Side-chain replacements in a minibinder against Cas2

The target was the CRISPR-associated endoribonuclease Cas2 from Chloroflexota.

Target sequence: MPYVVVAYDIPDDGRRLRVARALWGMIDRVQKSVFEGELEDPHLERLEERIRRLVRAGEDQVRIYLLCAACRRRIRSIGRSIPMEDPEVWIV

Starting design, a 63-residue minibinder: MSIVDFMLNVLDEIEDAETEDEADSILARHVAEYFRENGPSEEPVRIAARYKAFWLAIQRRRQ

Predicted complex (target, then binder):
């Protein structure tokens, strides 16, 4: 099962919220605009297709990294713990 | 149907909802469909509540 990391830089609040909504619950929010977790290939494909429809290519950037098990184990975290999910804060 | 399938199916439809009644109807229908295939559970209800919160927040930004 792939481990995916999705990081985005989307200036428009509405588009950013829609991308966050699409990711929420499927994989974990680890930074304001970074989500990661395990996601099966068919679900990742549908999620990616949806994100492509949501973003504006000239303004937005979304990067999706696929990590193998060995690379996943080598992830390092520095600083504040992963933020708690906040259902009421759609910009973050 | 998996919970991820449920989430993706809701997302495909909820974007087009223009009123709160439409959003509520969409969410209720998908939850009912999930229950028919998987039996009652709390998880799709919690997710639907979150997706409604997102819908409301997005609508407020449009106005």
């Amino acid at each position: 099962m792939p481990y995916v990391v999705v990081a985005y830089d989307i200036p428009d609040d509405g588009r950013r919220l829609r991308v966050a909504r699409a990711l929420w619950g499927m994989i974990d929010r680890v930074q304001k605009s970074v989500f990661e977790g395990e996601l099966e290939d068919p679900h990742l494909e549908r999620l990616e297709e949806r994100i492509r429809r949501l973003v504006r290519a000239g303004e937005d950037q979304v990067r999706i990294y696929l990590l193998c098990a060995a690379c996943r184990r080598r992830i390092r975290s520095i600083g504040r713990s992963i933020p708690m999910e906040d259902p009421e804060v759609w910009i973050v | 149907m998996s919970i991820v399938d449920f989430m993706l199916n809701v997302l495909d439809e909820i974007e087009d909802a223009e009123t709160e009644d439409e959003a509520d109807s969409i969410l209720a229908r998908h939850v009912a469909e999930y229950f028919r295939e998987n039996g009652p559970s709390e998880e799709p209800v919690r997710i639907a509540a979150r997706y409604k919160a997102f819908w409301l927040a997005i609508q407020r930004r449009r106005q």

Every structure and binding outcome described here came from computation, and none from experiment.

The first variant made the replacement Glu15→Asp in the binder's first helix and was predicted to boost binding. Glutamate had formed salt bridges with target Arg18 and Arg21 and had also rested against Arg18. Aspartate, one methylene group shorter, gave up that packing but kept both bridges. The shorter side chain may have held its charge near the arginines with less flexibility to lose, though the contacts alone did not explain the gain. This variant became the current lead.

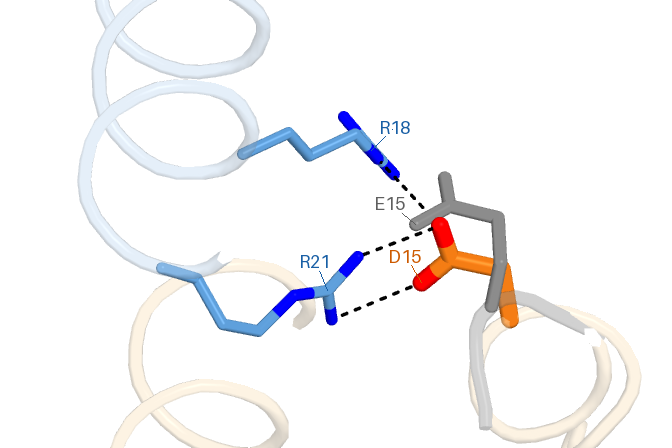
Binder Glu15→Asp beside target Arg18 and Arg21, with the old side chain in gray, the new one in orange and the target's residues in blue. Only one of the repeated predictions is pictured each time, with dashes for its possible hydrogen bonds; some don't hold up in repeat predictions, and the text doesn't count them.

Ala53→Arg and Phe54→Trp, made together in the binder's third helix, came out behind the current lead in the prediction. Position 53 had no lasting contact with the target as either alanine or arginine. Phe54 had lain against target Leu17, Ala20, Arg21 and Trp24. Tryptophan kept the first three but traded Trp24 for Pro87, while binder Arg50 lost its own contact with that proline. The larger ring may have fitted this patch less well, but the two replacements could not be judged separately, and neither was kept.

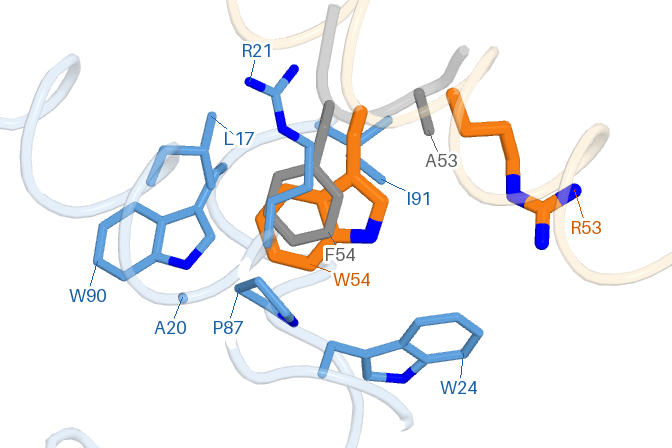
Binder Phe54→Trp and Ala53→Arg, with target residues including Leu17, Ala20, Arg21, Trp24 and Pro87.

With Asp15→Leu in the binder's first helix and Phe54→Leu in its third, computed binding went down sharply. The variant could not be placed reliably on the target, so its new contacts were unknown. Chemically, one leucine removed the charge that had paired with target Arg18 and Arg21, and the other removed the aromatic ring that had covered target Leu17, Ala20, Arg21 and Trp24. Either loss, or both, might have been responsible. The current lead stood.

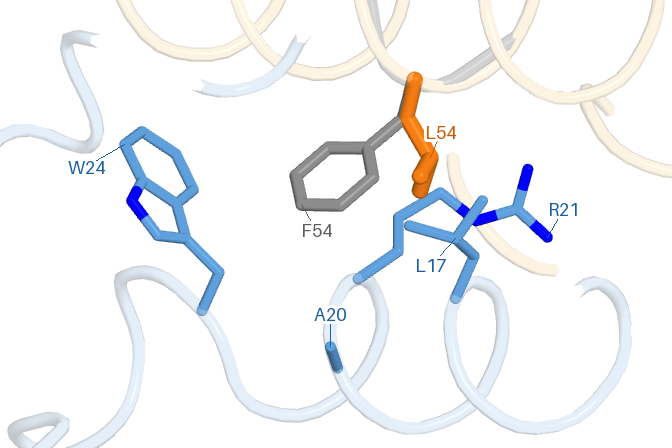
Binder Phe54→Leu, with the variant superimposed on the earlier design's pose, among target Leu17, Ala20, Arg21 and Trp24.

The charge reversal Arg62→Glu, near the end of the binder's third helix, was computed to be favorable. Arginine had put a positive charge close to target Arg18, where the two would be expected to repel. Glutamate formed a salt bridge with Arg18 instead, and binder Asp15 also settled against that residue. Turning a repulsion into an attraction was the likely source of the gain. Glu62 joined Asp15 in the current lead.

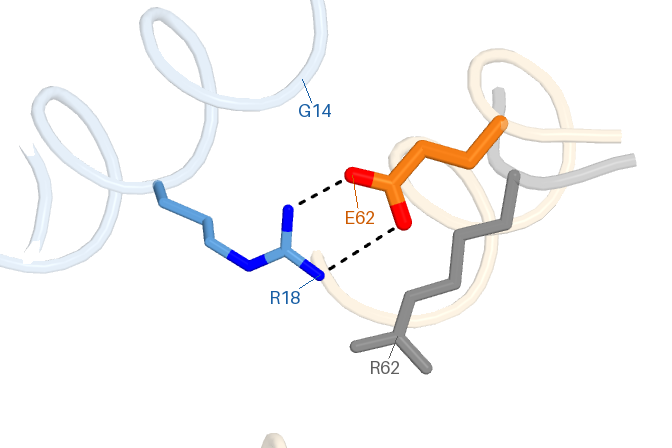
Binder Arg62→Glu near target Gly14 and Arg18.

Asp15→Tyr, made alone in the binder's first helix, was predicted to be severely damaging. Aspartate had lain against target Arg18 and formed salt bridges with both Arg18 and Arg21, whereas the tyrosine variant gave no trustworthy arrangement of the complex. Tyrosine is neutral and much larger, so lost charge, added bulk or both could have been the cause. Because nothing else was changed, the result marked position 15 itself as sensitive. Aspartate was retained.

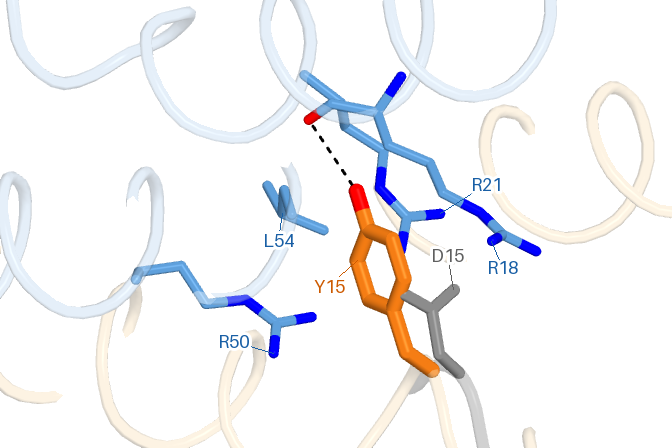
Binder Asp15→Tyr with target Arg18, Arg21, Arg50 and Leu54.

Computed binding stayed about level after Ala57→Val in the binder's third helix. Alanine had only grazed target Leu17 and Glu88, and valine made fuller contact with Leu17. Extra hydrophobic contact often helps, but valine's branched side chain suits a helix less well than alanine does, and the two effects may have cancelled. The current lead kept its alanine.

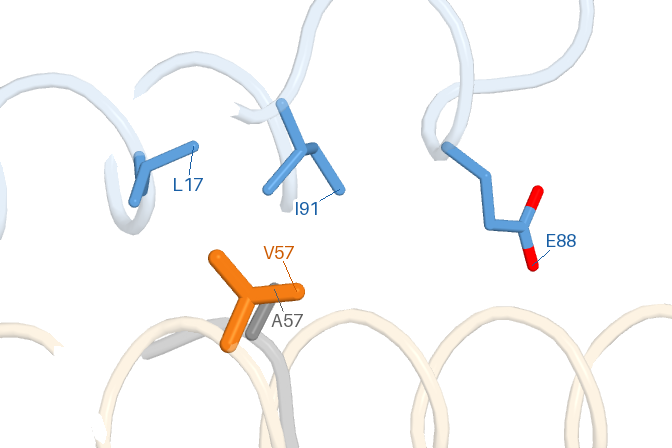
Binder Ala57→Val near target Leu17, Glu88 and Ile91.

The next variant combined Met7→Asn in the binder's first helix with Ala53→Tyr in its third, and it was predicted to diminish binding. Methionine had stretched across target Gly25 and Met26, both in a loop. Asparagine stayed against Gly25 and formed a hydrogen bond to its backbone, but no longer reached Met26. Tyrosine found new contacts with target Pro87 and Ile91. Elsewhere, binder Ile58 gained contact with target Arg21, and binder Asp15 lost its packing against target Arg18. One reading was that the additions failed to repay the loss of methionine's nonpolar contact, although the paired change left the cause open. Neither replacement was carried forward.

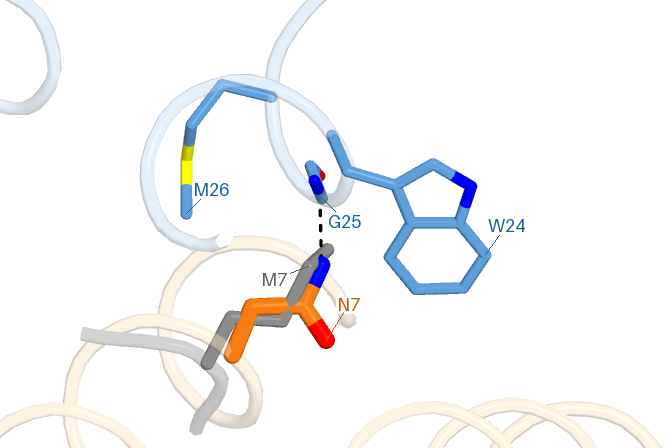
Binder Met7→Asn beside target Trp24, Gly25 and Met26.

On its own, Ala53→Phe in the binder's third helix was predicted to be tolerated, with no clear gain or loss. Neither the methyl group nor the aromatic ring kept up a contact with the target. A large hydrophobic side chain presumably offered little when it had no surface to bury itself against. The current lead was unchanged.

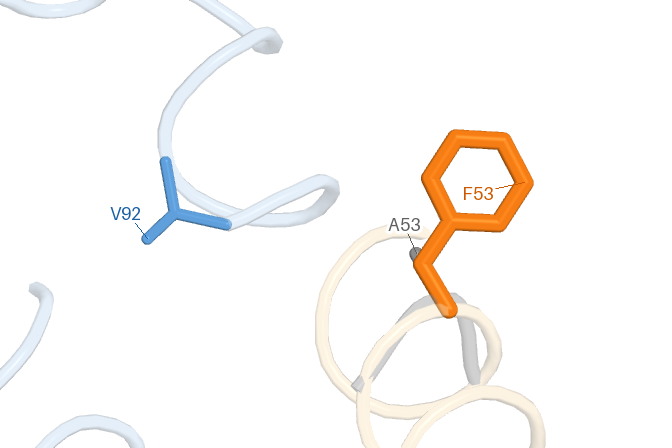
Binder Ala53→Phe with target Val92.

At the neighboring binder position, Phe54→Met was computed to be unfavorable. In the current lead, the ring touched target Ala20, Arg21 and Trp24. Methionine kept Arg21 and Trp24 and reached target Trp90, but it lost Ala20, and binder Ile47 came away from Trp24. This single replacement suggested that hydrophobicity alone was not enough here, and that a flat, rigid ring matched the surface better than a flexible chain. Phe54 stayed.

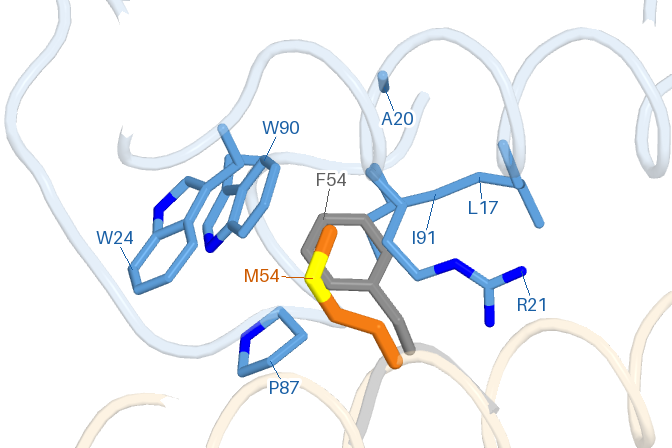
Binder Phe54→Met among target residues including Ala20, Arg21, Trp24 and Trp90.

Arg61→Lys, late in the binder's third helix, came out roughly even with the current lead in the prediction. Arginine had leaned on target Asp13 and Leu17 and formed salt bridges with Asp13 and Glu88. Lysine preserved all of this except the bridge to Glu88. Binder Ile58 also picked up target Arg21, while binder Asp15 lost its packing against target Arg18. The bridge to Glu88 therefore seemed to be worth little on balance. Lysine was not adopted.

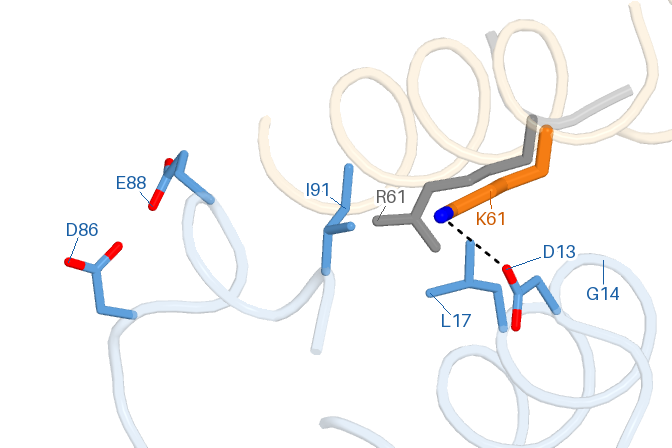
Binder Arg61→Lys with target residues including Asp13, Leu17 and Glu88.

Ala49→Ser, also in the binder's third helix, made no appreciable difference to computed binding. Neither residue engaged the target in a sustained way, so the added hydroxyl group apparently had no partner across the interface. The current lead retained Ala49.

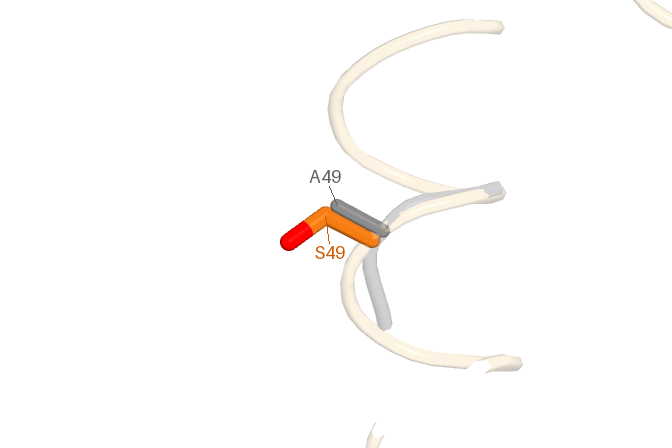
Binder Ala49→Ser, with no target residue near enough to be drawn.

A variant carrying Val4→Leu in the binder's first helix and Glu62→Phe in its third came out far behind in the prediction. Leucine touched target Met26 and His43, just as valine had. Phenylalanine lay against target Gly14 and Arg18 but could not form glutamate's salt bridge. Binder Met7 gained contact with target Trp24, as did binder Ile58 with target Arg21, yet the added packing did not rescue the design. Loss of the charge pair at Arg18 was a plausible cause, although a cost from leucine could not be excluded. Both replacements were dropped.

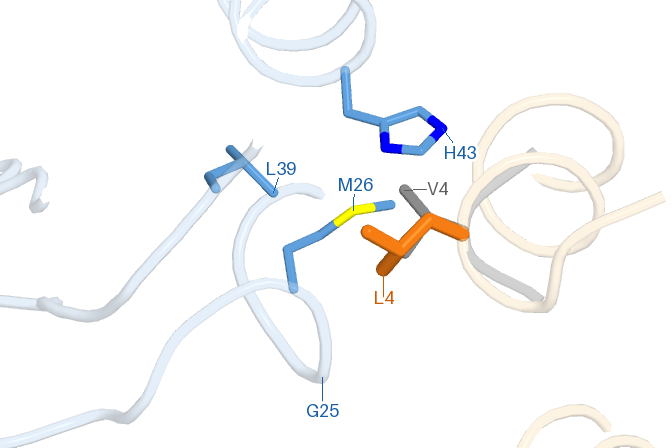
Binder Val4→Leu near target Gly25, Met26, Leu39 and His43.

When Arg61→Ala shortened a side chain in the binder's third helix, computed binding went up. Alanine still touched target Asp13 but gave up the contact with Leu17 and the salt bridges to Asp13 and Glu88. Binder Ile58 gained target Arg21 and binder Asp15 lost its packing against target Arg18, but the same shifts had accompanied lysine without benefit. The contacts thus did not explain the gain. Possibly a long, positive side chain, whether arginine or lysine, cost more to immobilize near this arginine-rich surface than its bridges returned. Ala61 entered the current lead.

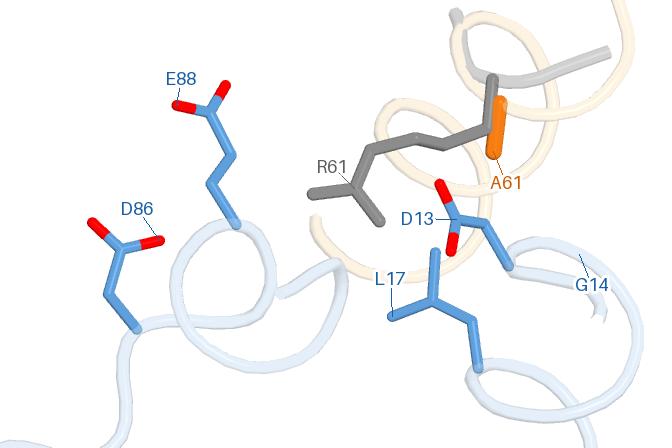
Binder Arg61→Ala with target residues including Asp13, Leu17 and Glu88.

Together, Val4→Lys in the binder's first helix and Ala53→His in its third were predicted to be advantageous. Lysine kept valine's contacts with target Met26 and His43, extended to Leu39, donated a hydrogen bond to the backbone of Met26 and formed a salt bridge with target Glu40. Binder Met7 also gained target Trp24. At position 53, alanine had by now been touching target Pro87, whereas histidine only brushed Glu88. Lysine's hydrocarbon stem and charged tip appeared well suited to a nonpolar patch with an acidic edge, but neither replacement was tested alone, so the credit belonged to the pair. Both passed into the current lead.

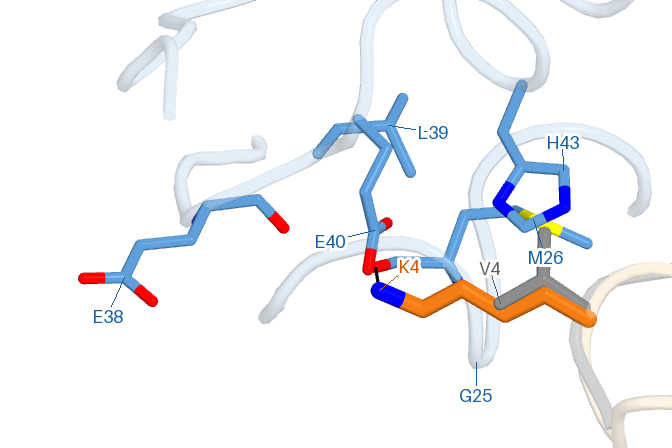
Binder Val4→Lys among target residues including Met26, Leu39, Glu40 and His43.

Ile47→Leu, an exchange of isomers in the binder's third helix, was computed to be about neutral. Isoleucine had rested on target Trp24, while leucine made no persistent contact, and binder Met7 and Tyr51 lost touch with Trp24 as well. The contacts did not show why these losses cost so little, though they suggested some latitude around that tryptophan. The current lead kept Ile47.

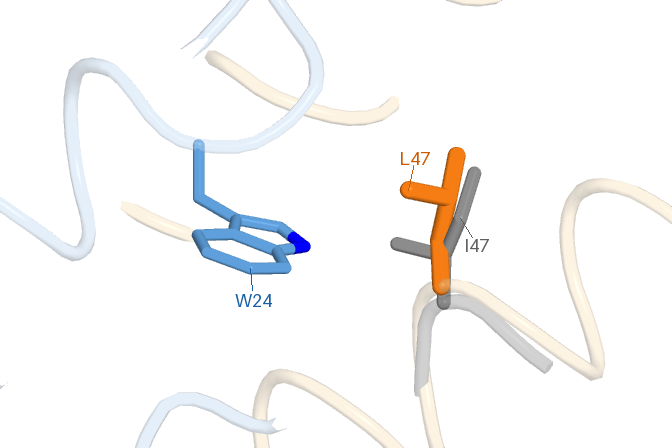
Binder Ile47→Leu beside target Trp24.

Glu62→Arg restored the starting residue near the end of the binder's third helix, and computed binding went down. Glutamate had touched target Gly14 and formed a salt bridge with Arg18. Arginine lost both interactions and again set a positive charge beside Arg18. The exchange had now been made in both directions, in different sequence backgrounds, and both results supported a preference for negative charge here. Glu62 was kept.

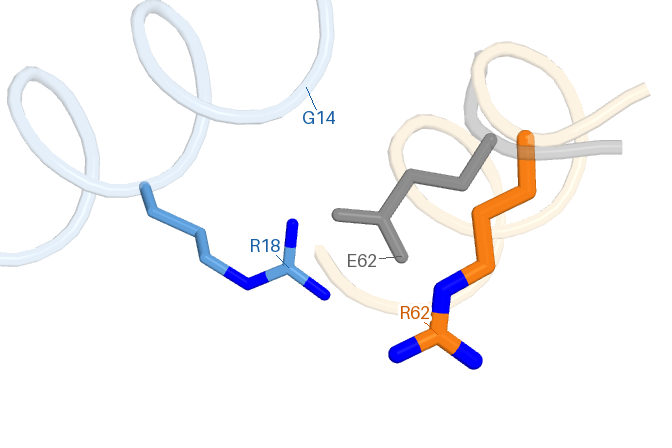
Binder Glu62→Arg near target Gly14 and Arg18.

The best design overall carried Val4→Lys, Glu15→Asp, Ala53→His, Arg61→Ala and Arg62→Glu. It came out far ahead of the starting design in the prediction, and its interface was modelled with confidence.

Final sequence: MSIKDFMLNVLDEIDDAETEDEADSILARHVAEYFRENGPSEEPVRIAARYKHFWLAIQRAEQ

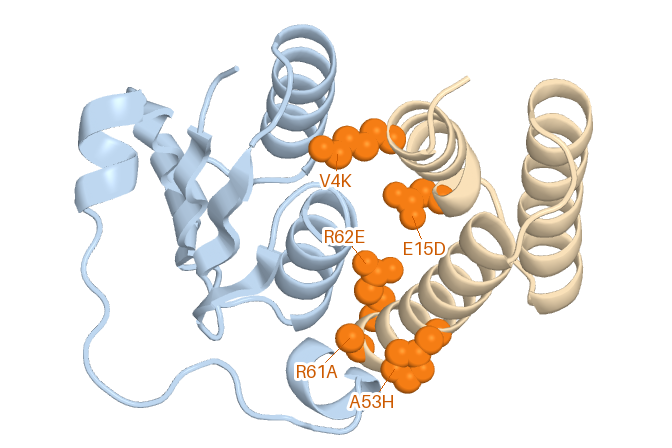
The whole final complex, with the target in pale blue, the binder in pale orange and the side chains that differ from the start as orange spheres.

Taken together, the predictions favored acidic side chains facing the target's arginines. Binder position 15 did best with a short carboxylate reaching target Arg18 and Arg21, and position 62 with a glutamate paired to Arg18. Binder Asp12 made similar bridges to target Arg46 and Arg50, although it was never varied. Binder Asp5 and Asn9 supplied hydrogen bonds, and Leu8, Leu11, Arg50, Tyr51 and Ile58 supplied packing, all likewise untested.

For the nonpolar surfaces, the predictions favored phenylalanine at binder position 54, against target Ala20, Arg21, Trp24 and Trp90. On the weaker evidence of paired replacements, they also favored methionine at position 7, along the target loop from Trp24 to Met26, and lysine at position 4, reaching target Glu40, in company with binder His53. Position 61 did better with a small, neutral alanine than with either long, basic residue, while the single replacements at binder positions 47, 49, 53 and 57 made little difference.

The changes to avoid, by these predictions, were a bulky neutral residue at binder position 15, a positive charge at position 62 and a flexible chain in place of the ring at position 54. Extra contacts did not by themselves improve computed binding, and the favored design combined charges that complemented the target's arginines with hydrophobic side chains that fitted the surface beside them.